# Reading an antibody interface on a TrkA C-terminal domain

The surface this antibody covers is made mostly of loops, edged by short stretches of helix, and includes the tail end of the target chain. It belongs to a TrkA C-terminal domain-containing protein from Phascolarctobacterium succinatutens, and the binder is an Fv, a pair of heavy and light variable domains. Every structure and binding outcome here comes from computation, not experiment.

Target sequence: LLEGAQAEALEIIVGAGSYVDGMARKDMDLPPECLLCAIVRDNEAYIPNGNTVLHANDRVILFIKSEFSKKAVPLFEGRGE

Starting Fv: VH: EVQLVESGGVLVKPGGSLKLSCAASGFTFSKYAMSWVRQTPEKRLEWVATISTDGDETYYTDDVKGRFTVSRDNARNNLFLQMSHLRSEDTGIYYCSRYGKHVVLPFWGRGTTLTVSS VL: DIQMTQSPTSLSVSVGETVTITCRISENLWGGFAWYQQKEGKSPQLLVYATKKLADGVPSRFSGSGSGTQYSLKINSLQSEDFGNYYCQHDLAGIVTFGGGTKVEIK

Structure prediction before any mutation:
Amino acid sequence: LLEGAQAEALEIIVGAGSYVDGMARKDMDLPPECLLCAIVRDNEAYIPNGNTVLHANDRVILFIKSEFSKKAVPLFEGRGE
Amino acid sequence: EVQLVESGGVLVKPGGSLKLSCAASGFTFSKYAMSWVRQTPEKRLEWVATISTDGDETYYTDDVKGRFTVSRDNARNNLFLQMSHLRSEDTGIYYCSRYGKHVVLPFWGRGTTLTVSS
Amino acid sequence: DIQMTQSPTSLSVSVGETVTITCRISENLWGGFAWYQQKEGKSPQLLVYATKKLADGVPSRFSGSGSGTQYSLKINSLQSEDFGNYYCQHDLAGIVTFGGGTKVEIK
Repeated sequence: LLEGAQAEALEIIVGAGSYVDGMARKDMDLPPECLLCAIVRDNEAYIPNGNTVLHANDRVILFIKSEFSKKAVPLFEGRGE
Repeated sequence: EVQLVESGGVLVKPGGSLKLSCAASGFTFSKYAMSWVRQTPEKRLEWVATISTDGDETYYTDDVKGRFTVSRDNARNNLFLQMSHLRSEDTGIYYCSRYGKHVVLPFWGRGTTLTVSS
Repeated sequence: DIQMTQSPTSLSVSVGETVTITCRISENLWGGFAWYQQKEGKSPQLLVYATKKLADGVPSRFSGSGSGTQYSLKINSLQSEDFGNYYCQHDLAGIVTFGGGTKVEIK
């Protein structure tokens, strides 16, 4: 372990019908210090910006403070197409 | 068009059991999570249960845990709610609802009325 | 424990008035809030999702707003078809929570 405040990198698959599915990054209400670092779509990596829209089945890399991960992960969980 | 039709609501004595059904049509049923929501006589909406697309995950409000079981038959496009040990506070209109994008419930049936009374 | 409080419980208003309904949640859960309208004898209908986005077919006199622990639904220039019950909703990790409801009725 390194220093006090802990952050973690999470790899999450965007679920169909999730909160984030079809939403631009700038419109997402995410926990503070939640950084959307990369998206892998169709075997291609993208560095997102505020206008980037997530889609079902995107592989997303998040950097987030550990204290918020339990509230952030469910935002990617799907409810159907 | 999405259609959800609930049935099975009747008058039941306290302690009784009942199974509600919801027939779904107009969409690919197996692709969507489903929910049961009830409305009390005081007009409050209370979420009861949610079931995942394949039925492998179920979620219940605390009040009904151990008494109610949600299930689905994807081959026949049916959602079910098996209820036991019914109480007067279970009285209400039971709605079948389908999830949409962004974790909302845009589609609701017309409801079926359950009355639990002596 | 997460608590959600919707206010007011009821409103008696005239056509043309502006109405604001508020939901407060005991801690920030992130994601968005939804709002539902239920007219007499009907099932609930989605009005707003993701805090501020209108569902298809919803008139622009409806608007949603909020962040953190407070969220609001506003009806500008209320019409006769807007009377009914209104509910806020949040979903977290498969747990769905509705506000207690607000009855909007004609004065």

Numbering runs sequentially along each chain, without an antibody numbering scheme. Binder residues are labelled heavy or light, and unlabelled residues belong to the target.

At the start, heavy CDR-H1 lies along the tail, R79 to E81, while CDR-H3 meets the loop from G17 to M23. Light CDR-L1 covers D29 to P32 and reaches F68 and K71, and CDR-L3 touches P74 and R79. Each mutant is built on the incumbent, the best design so far, and compared with it.

## 1. Heavy 100 and light 94

We change G to Y at heavy position 100 and G to P at light position 94. This mutant's affinity is estimated to be lower than the incumbent's. Heavy G100 only grazes G17, and tyrosine adds just a brush with E81. Proline stays marginal to R79, while neighbouring light A93 loses P74. Either glycine may permit a loop shape that its replacement resists.

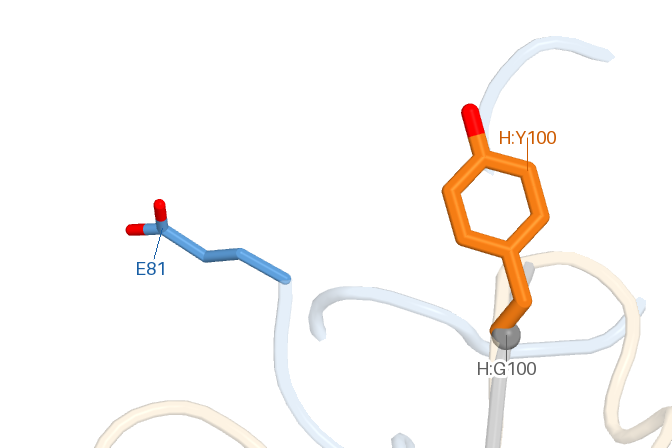
Heavy G100Y beside target E81, with the old side chain gray, the new one orange and target residues blue. Only one of the repeated predictions is pictured each time, with dashes for its possible hydrogen bonds; the text follows the consensus of the predictions, so the two can differ.

## 2. Heavy 102 and 103

Changing H to N at heavy position 102 and V to A at heavy position 103 seems to enhance predicted affinity. Asparagine keeps histidine's hydrogen bonds to the backbone of G17, S18 and Y19, adds one to the D21 backbone, and rests against Y19 instead of G22 and M23. Alanine gives up valine's contacts with S18, Y19 and R79 but keeps the backbone bond to G17. Heavy Y32 also gains a bond to the E81 backbone.

A compact amide plausibly suits this exposed loop backbone, though the two changes share the credit. Both enter the incumbent.

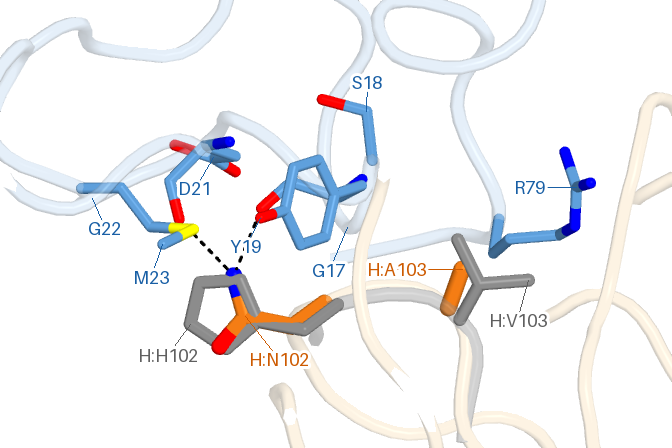
Heavy H102N and V103A with target G17, S18, Y19, D21 and R79.

## 3. Heavy 32 and light 91

Applied together, Y to F at heavy position 32 and D to S at light position 91 are predicted to be highly detrimental to binding. Without its hydroxyl, the heavy 32 ring loses its bond to the E81 backbone and most of its contact with G80 and E81. Serine cannot replace the salt bridge from light D91 to R79. Both changes loosen the hold on the tail, and either could account for the drop.

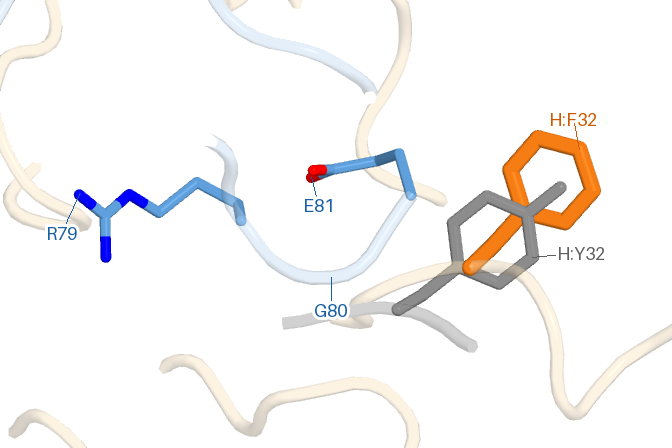
Heavy Y32F beside target R79, G80 and E81.

## 4. Light 31 and 93

Given G to N at light position 31 and A to M at light position 93, the model would expect greatly diminished binding. Light G31 bonds backbone to backbone with D29, whereas asparagine loses that bond and meets L75. Methionine keeps alanine's contact with P74 and adds E77. The new contacts apparently cannot compensate, perhaps because the close approach to D29 needs glycine.

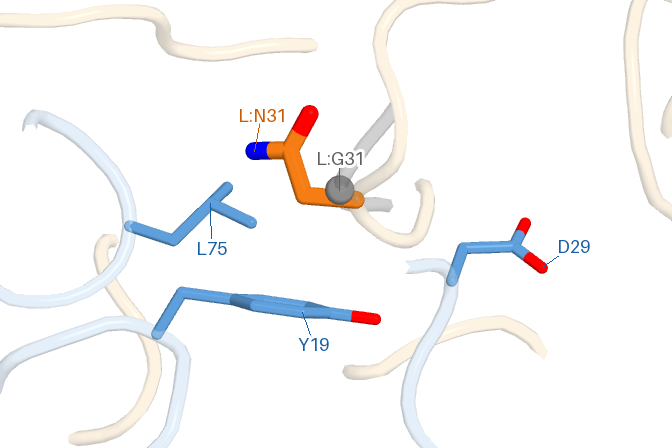
Light G31N with target Y19, D29 and L75.

## 5. Heavy 33 and light 33

With A to Y at heavy position 33 and F to L at light position 33, affinity is estimated to be higher than the incumbent's. Like alanine, tyrosine lies against R79 and bonds to its backbone. Light 33 stays off the target, but nearby light G31 and G32 gain backbone hydrogen bonds to D29. Leucine may let CDR-L1 settle, although its effect is not isolated. Both changes are kept.

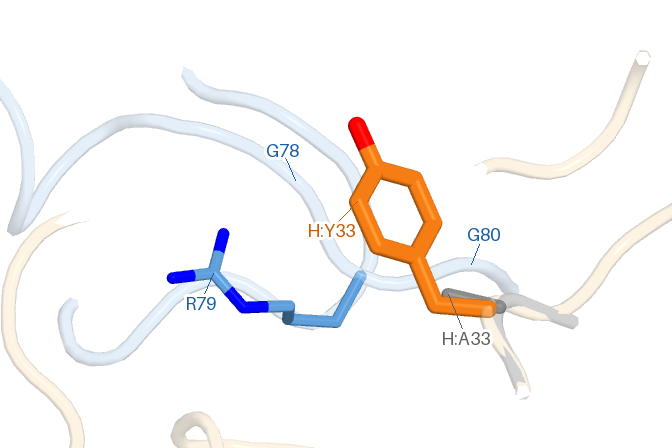
Heavy A33Y beside target G78, R79 and G80.

## 6. Heavy 32 and 33

Changing Y to T at heavy position 32 and Y to R at heavy position 33 seems to diminish predicted affinity. Threonine only skims G80 and E81, where the ring made firm contact. Arginine preserves the backbone bond to R79 but brings positive charge beside it. Lost surface and repulsion probably outweigh the gains elsewhere, which include a bond from heavy R98 to the E81 backbone.

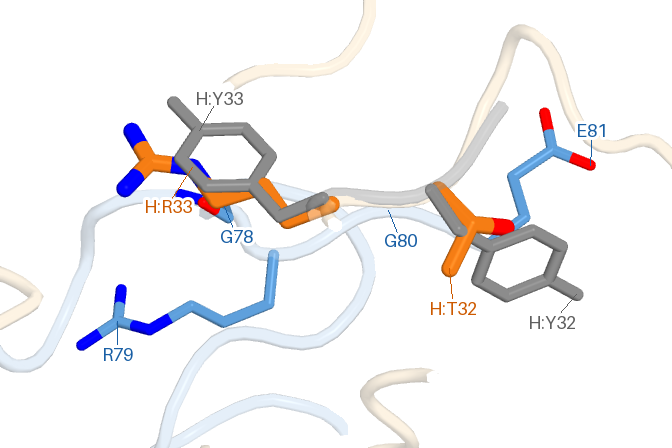
Heavy Y32T and Y33R along target G78 to E81.

## 7. Heavy 99 and 100

Applied to the incumbent, Y to I at heavy position 99 and G to Y at heavy position 100 are predicted to harm binding severely. Isoleucine hardly reaches R79, which heavy Y99 lies against, and the new tyrosine merely brushes E81. Backbone bonds also disappear, from heavy Y33 to R79 and from heavy N102 to G17 and S18. That spread of losses suggests a displaced CDR-H3.

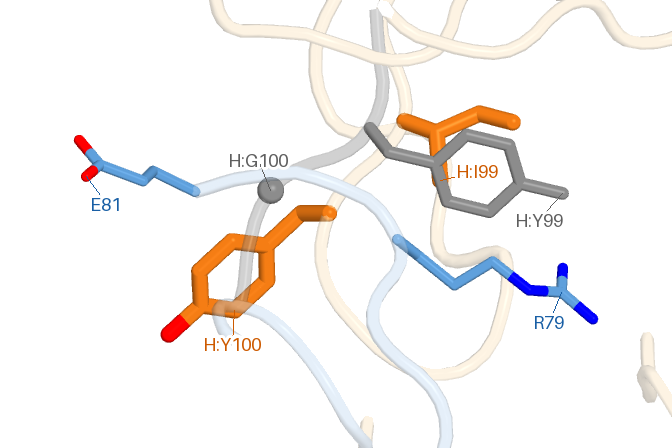
Heavy Y99I and G100Y with target R79 and E81.

## 8. Heavy 33 and light 91

Given Y back to A at heavy position 33 and D to E at light position 91, the model would expect essentially unaltered binding. Alanine retains the contact and backbone bond with R79, and glutamate retains the salt bridge. The heavy 33 ring looks dispensable, and the acid's length flexible, unless their effects cancel. The incumbent stays.

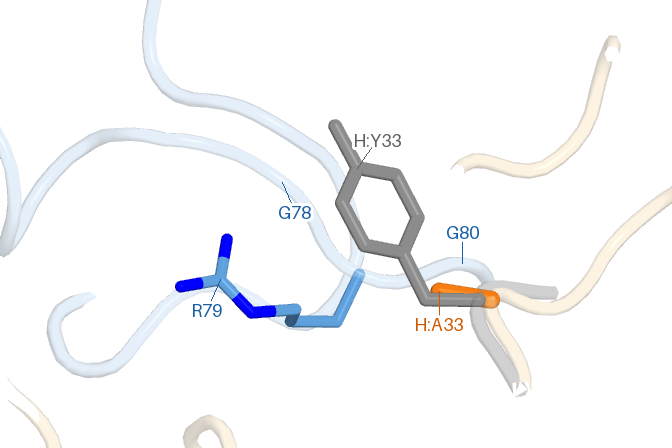
Heavy Y33A beside target G78, R79 and G80.

## 9. Heavy 102 and light 91

With N to L at heavy position 102 and D to K at light position 91, estimated affinity falls far below the incumbent's. Leucine keeps the main-chain bonds to G17 and S18 and touches Y19 and M23, but its nonpolar side chain cannot bond to the Y19 and D21 backbone. Lysine turns the R79 salt bridge into a meeting of like charges. Both are plausible penalties.

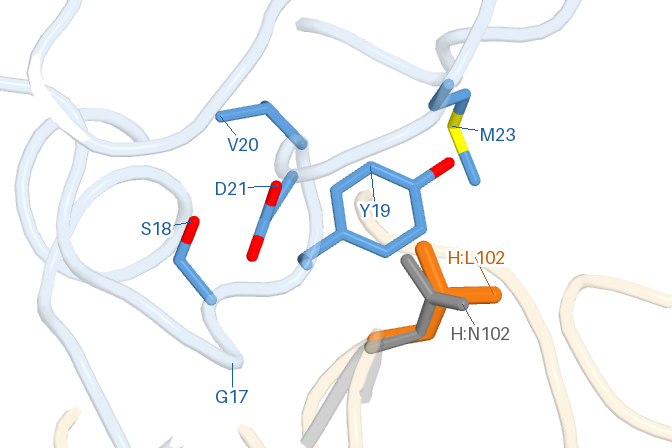
Heavy N102L against target G17 to D21 and M23.

## 10. Heavy 104 and light 30

Changing V to I at heavy position 104 and W to Y at light position 30 seems to leave predicted affinity intact. Neither residue at heavy 104 engages the target. Tyrosine covers the same D29 to P32 stretch and K71 as tryptophan, so the smaller ring appears sufficient. Neither change is adopted here.

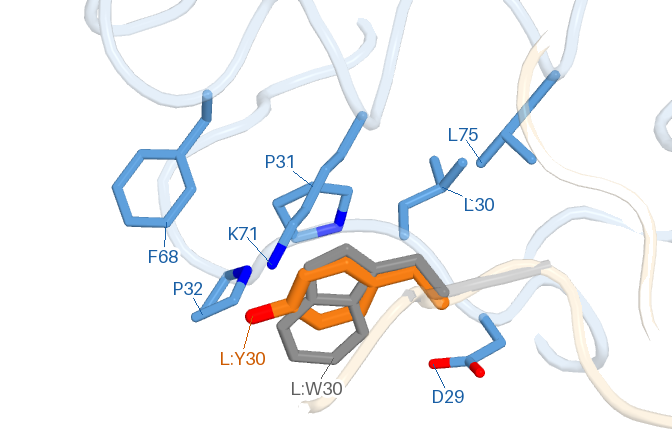
Light W30Y with target D29 to P32, F68, K71 and L75.

## 11. Heavy 102 and 103

Applied as a pair, N back to H at heavy position 102 and A to F at heavy position 103 are predicted to be neutral for binding. Both positions lose their backbone bonds to G17, and histidine also drops the bond to D21. In exchange, phenylalanine touches S18, Y19, P74, L75 and R79. Added surface may balance the lost hydrogen bonds, and the incumbent stands.

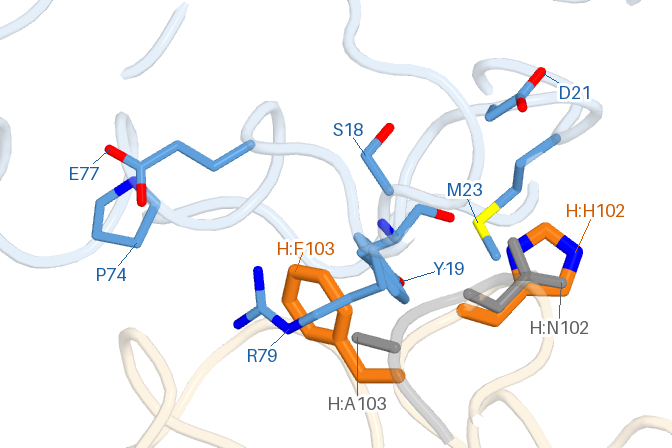
Heavy N102H and A103F among target S18, Y19, D21, P74 and R79.

## 12. Heavy 99 and light 28

Given Y to R at heavy position 99 and N to H at light position 28, the model would expect much weaker binding. Arginine replaces the ring against R79 with a like charge. Histidine loses the backbone bond from light 28 to K71 and only grazes D29, while light E27 loses its salt bridge to K71. The likely cost is spread over both chains.

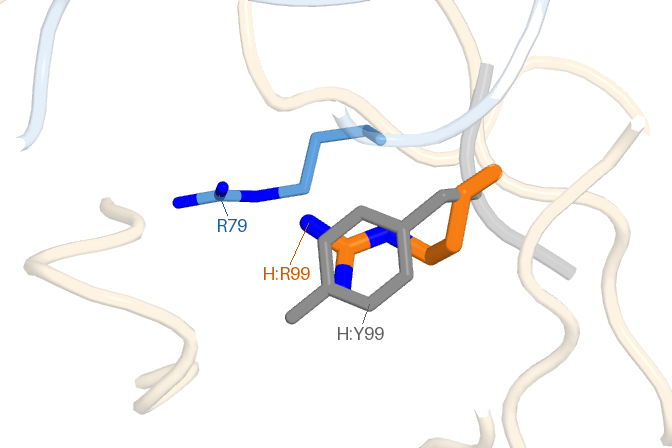
Heavy Y99R beside target R79.

## 13. Heavy 100 and 102

With G to L at heavy position 100 and N to E at heavy position 102, affinity is estimated to be far lower than the incumbent's. Leucine makes only a glancing contact with E81. Glutamate loses asparagine's entire hold on the G17 to D21 loop, and heavy A103 lets go of G17. Crowding at heavy 100 could be responsible, as could an acid near D21 and the backbone carbonyls.

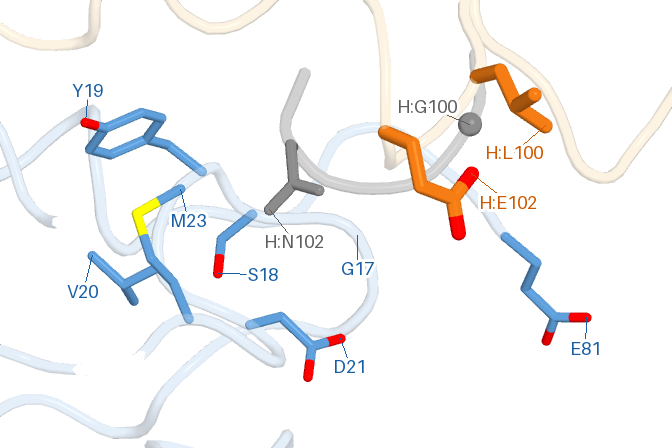
Heavy G100L and N102E with target G17 to D21, M23 and E81.

## 14. Light 30 and 92

Changing W to Y at light position 30 and L to F at light position 92 seems to enhance predicted affinity. Tyrosine keeps tryptophan's contacts and adds F68. Leucine only skims K70 and K71, whereas phenylalanine settles against K71 and P74, whose hydrocarbon portions suit a flat ring. Since the same light 30 change appeared in neutral mutant 10, phenylalanine is the likelier contributor. Both join the incumbent.

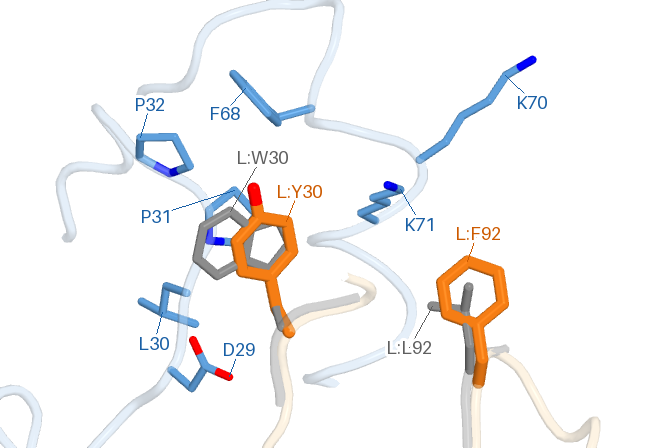
Light W30Y and L92F with target D29 to P32, F68, K70 and K71.

## 15. Heavy 32 and 99

Applied to this binder, Y to I at heavy position 32 and Y to E at heavy position 99 are predicted to be strongly detrimental to binding. Isoleucine abandons G80 and E81. Glutamate trades ring contact with R79 for a salt bridge, but heavy Y33 loses its backbone bond to R79, and heavy N102 its bonds to S18 and Y19. A favorable charge pair apparently cannot make up for both rings.

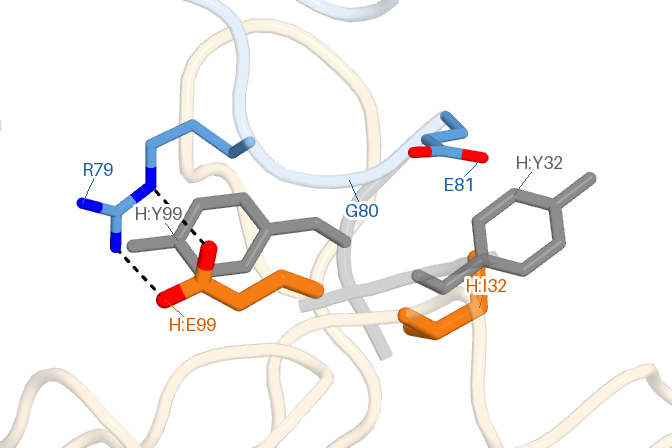
Heavy Y32I and Y99E along target R79, G80 and E81.

## 16. Heavy 102 and light 31

Given N to S at heavy position 102 and G to L at light position 31, the model would expect sharply diminished binding. Serine retains only the backbone bond to G17. Leucine finds Y19, P74 and L75, but light 31 and 32 both lose their bonds to D29. As in mutant 4, a side chain at light 31 appears to pull the loop away from that aspartate.

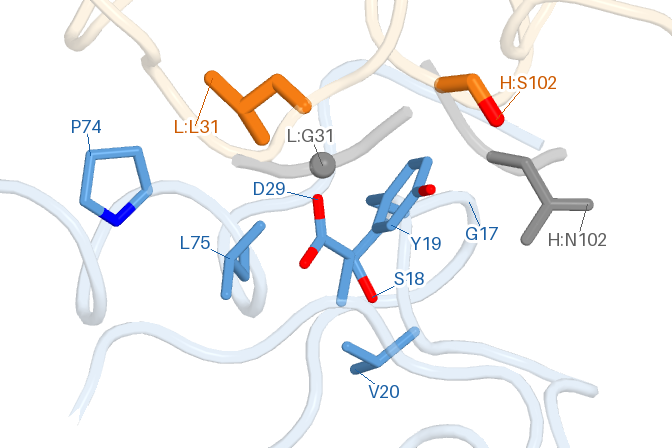
Heavy N102S and light G31L with target G17 to V20, D29, P74 and L75.

## 17. Heavy 33 and 99

With Y to E at heavy position 33 and Y to W at heavy position 99, estimated affinity is lower than the incumbent's. Glutamate loses G78 but keeps the backbone bond to R79 and adds a salt bridge. Tryptophan lies against R79 as tyrosine does, and light A50 loses M23. These modest shifts do not clearly explain the decline.

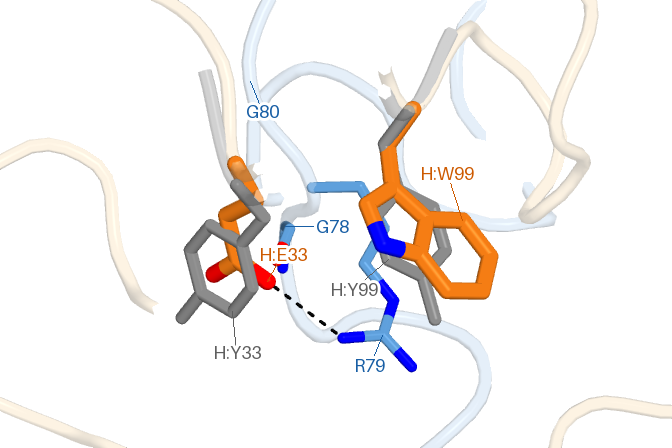
Heavy Y33E and Y99W beside target G78, R79 and G80.

## 18. Heavy 33 and light 30

Changing Y to P at heavy position 33 and Y to H at light position 30 seems to diminish predicted affinity greatly. Proline has no backbone NH to donate, and the bond to R79 disappears, along with the backbone bond from heavy K31 to E81. Histidine hydrogen-bonds to D29 but loses P32, F68 and K71, while light G31 and G32 lose bonds to D29. Both loops probably pay a price.

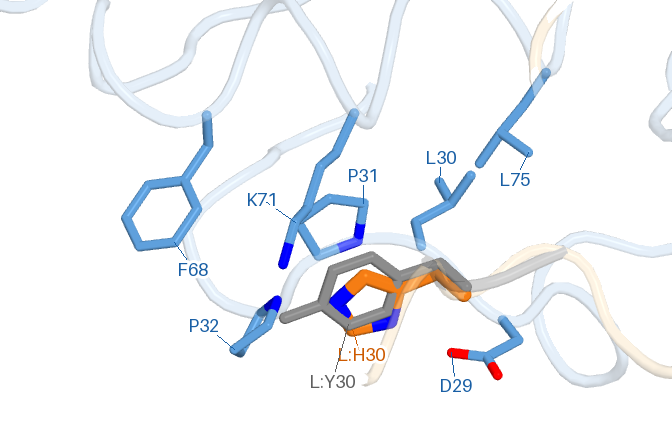
Light Y30H with target D29 to P32, F68, K71 and L75.

## What this target wants

The best design is mutant 14, which combines heavy Y33, N102 and A103 with light Y30, L33 and F92. It is predicted to bind far better than the starting Fv, with a confidently modelled interface.

Final Fv: VH: EVQLVESGGVLVKPGGSLKLSCAASGFTFSKYYMSWVRQTPEKRLEWVATISTDGDETYYTDDVKGRFTVSRDNARNNLFLQMSHLRSEDTGIYYCSRYGKNAVLPFWGRGTTLTVSS VL: DIQMTQSPTSLSVSVGETVTITCRISENLYGGLAWYQQKEGKSPQLLVYATKKLADGVPSRFSGSGSGTQYSLKINSLQSEDFGNYYCQHDFAGIVTFGGGTKVEIK

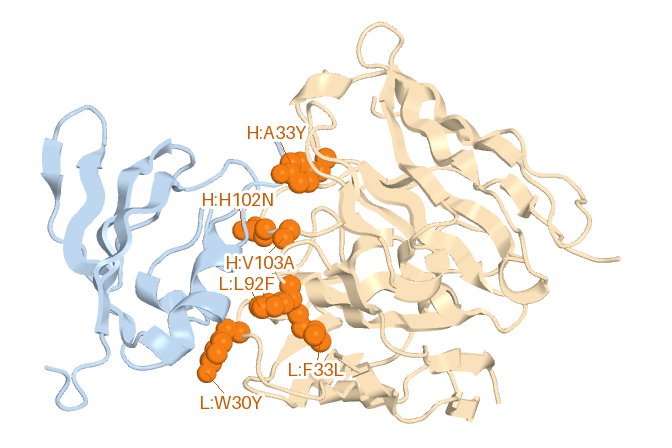
The final complex, with the target pale blue, the binder pale orange and side chains that differ from the start shown as orange spheres.

Because the changes come in pairs, preferences at individual positions are inferences. At the tail, the predictions favor tyrosine at heavy 32 and 99, an acid at light 91 to pair with R79, and a heavy 33 residue that can bond to the R79 backbone, such as tyrosine or alanine.

At the G17 to D21 loop, they favor asparagine at heavy 102 with alanine at heavy 103, although histidine with phenylalanine does about as well. On the light chain, they favor tyrosine or tryptophan at 30 over P31 and P32, glycine at 31 beside D29, leucine at 33 behind the interface, and phenylalanine at 92 against K71 and P74. Light E27 and N28 hold K71, and light K53 pairs with D27.

The predictions argue against positive charge near R79, bulk in place of heavy G100 or light G31, and proline at heavy 33. Extra contacts or a new salt bridge do not improve modelled binding here when they come at the expense of the backbone hydrogen bonds that hold the loops together.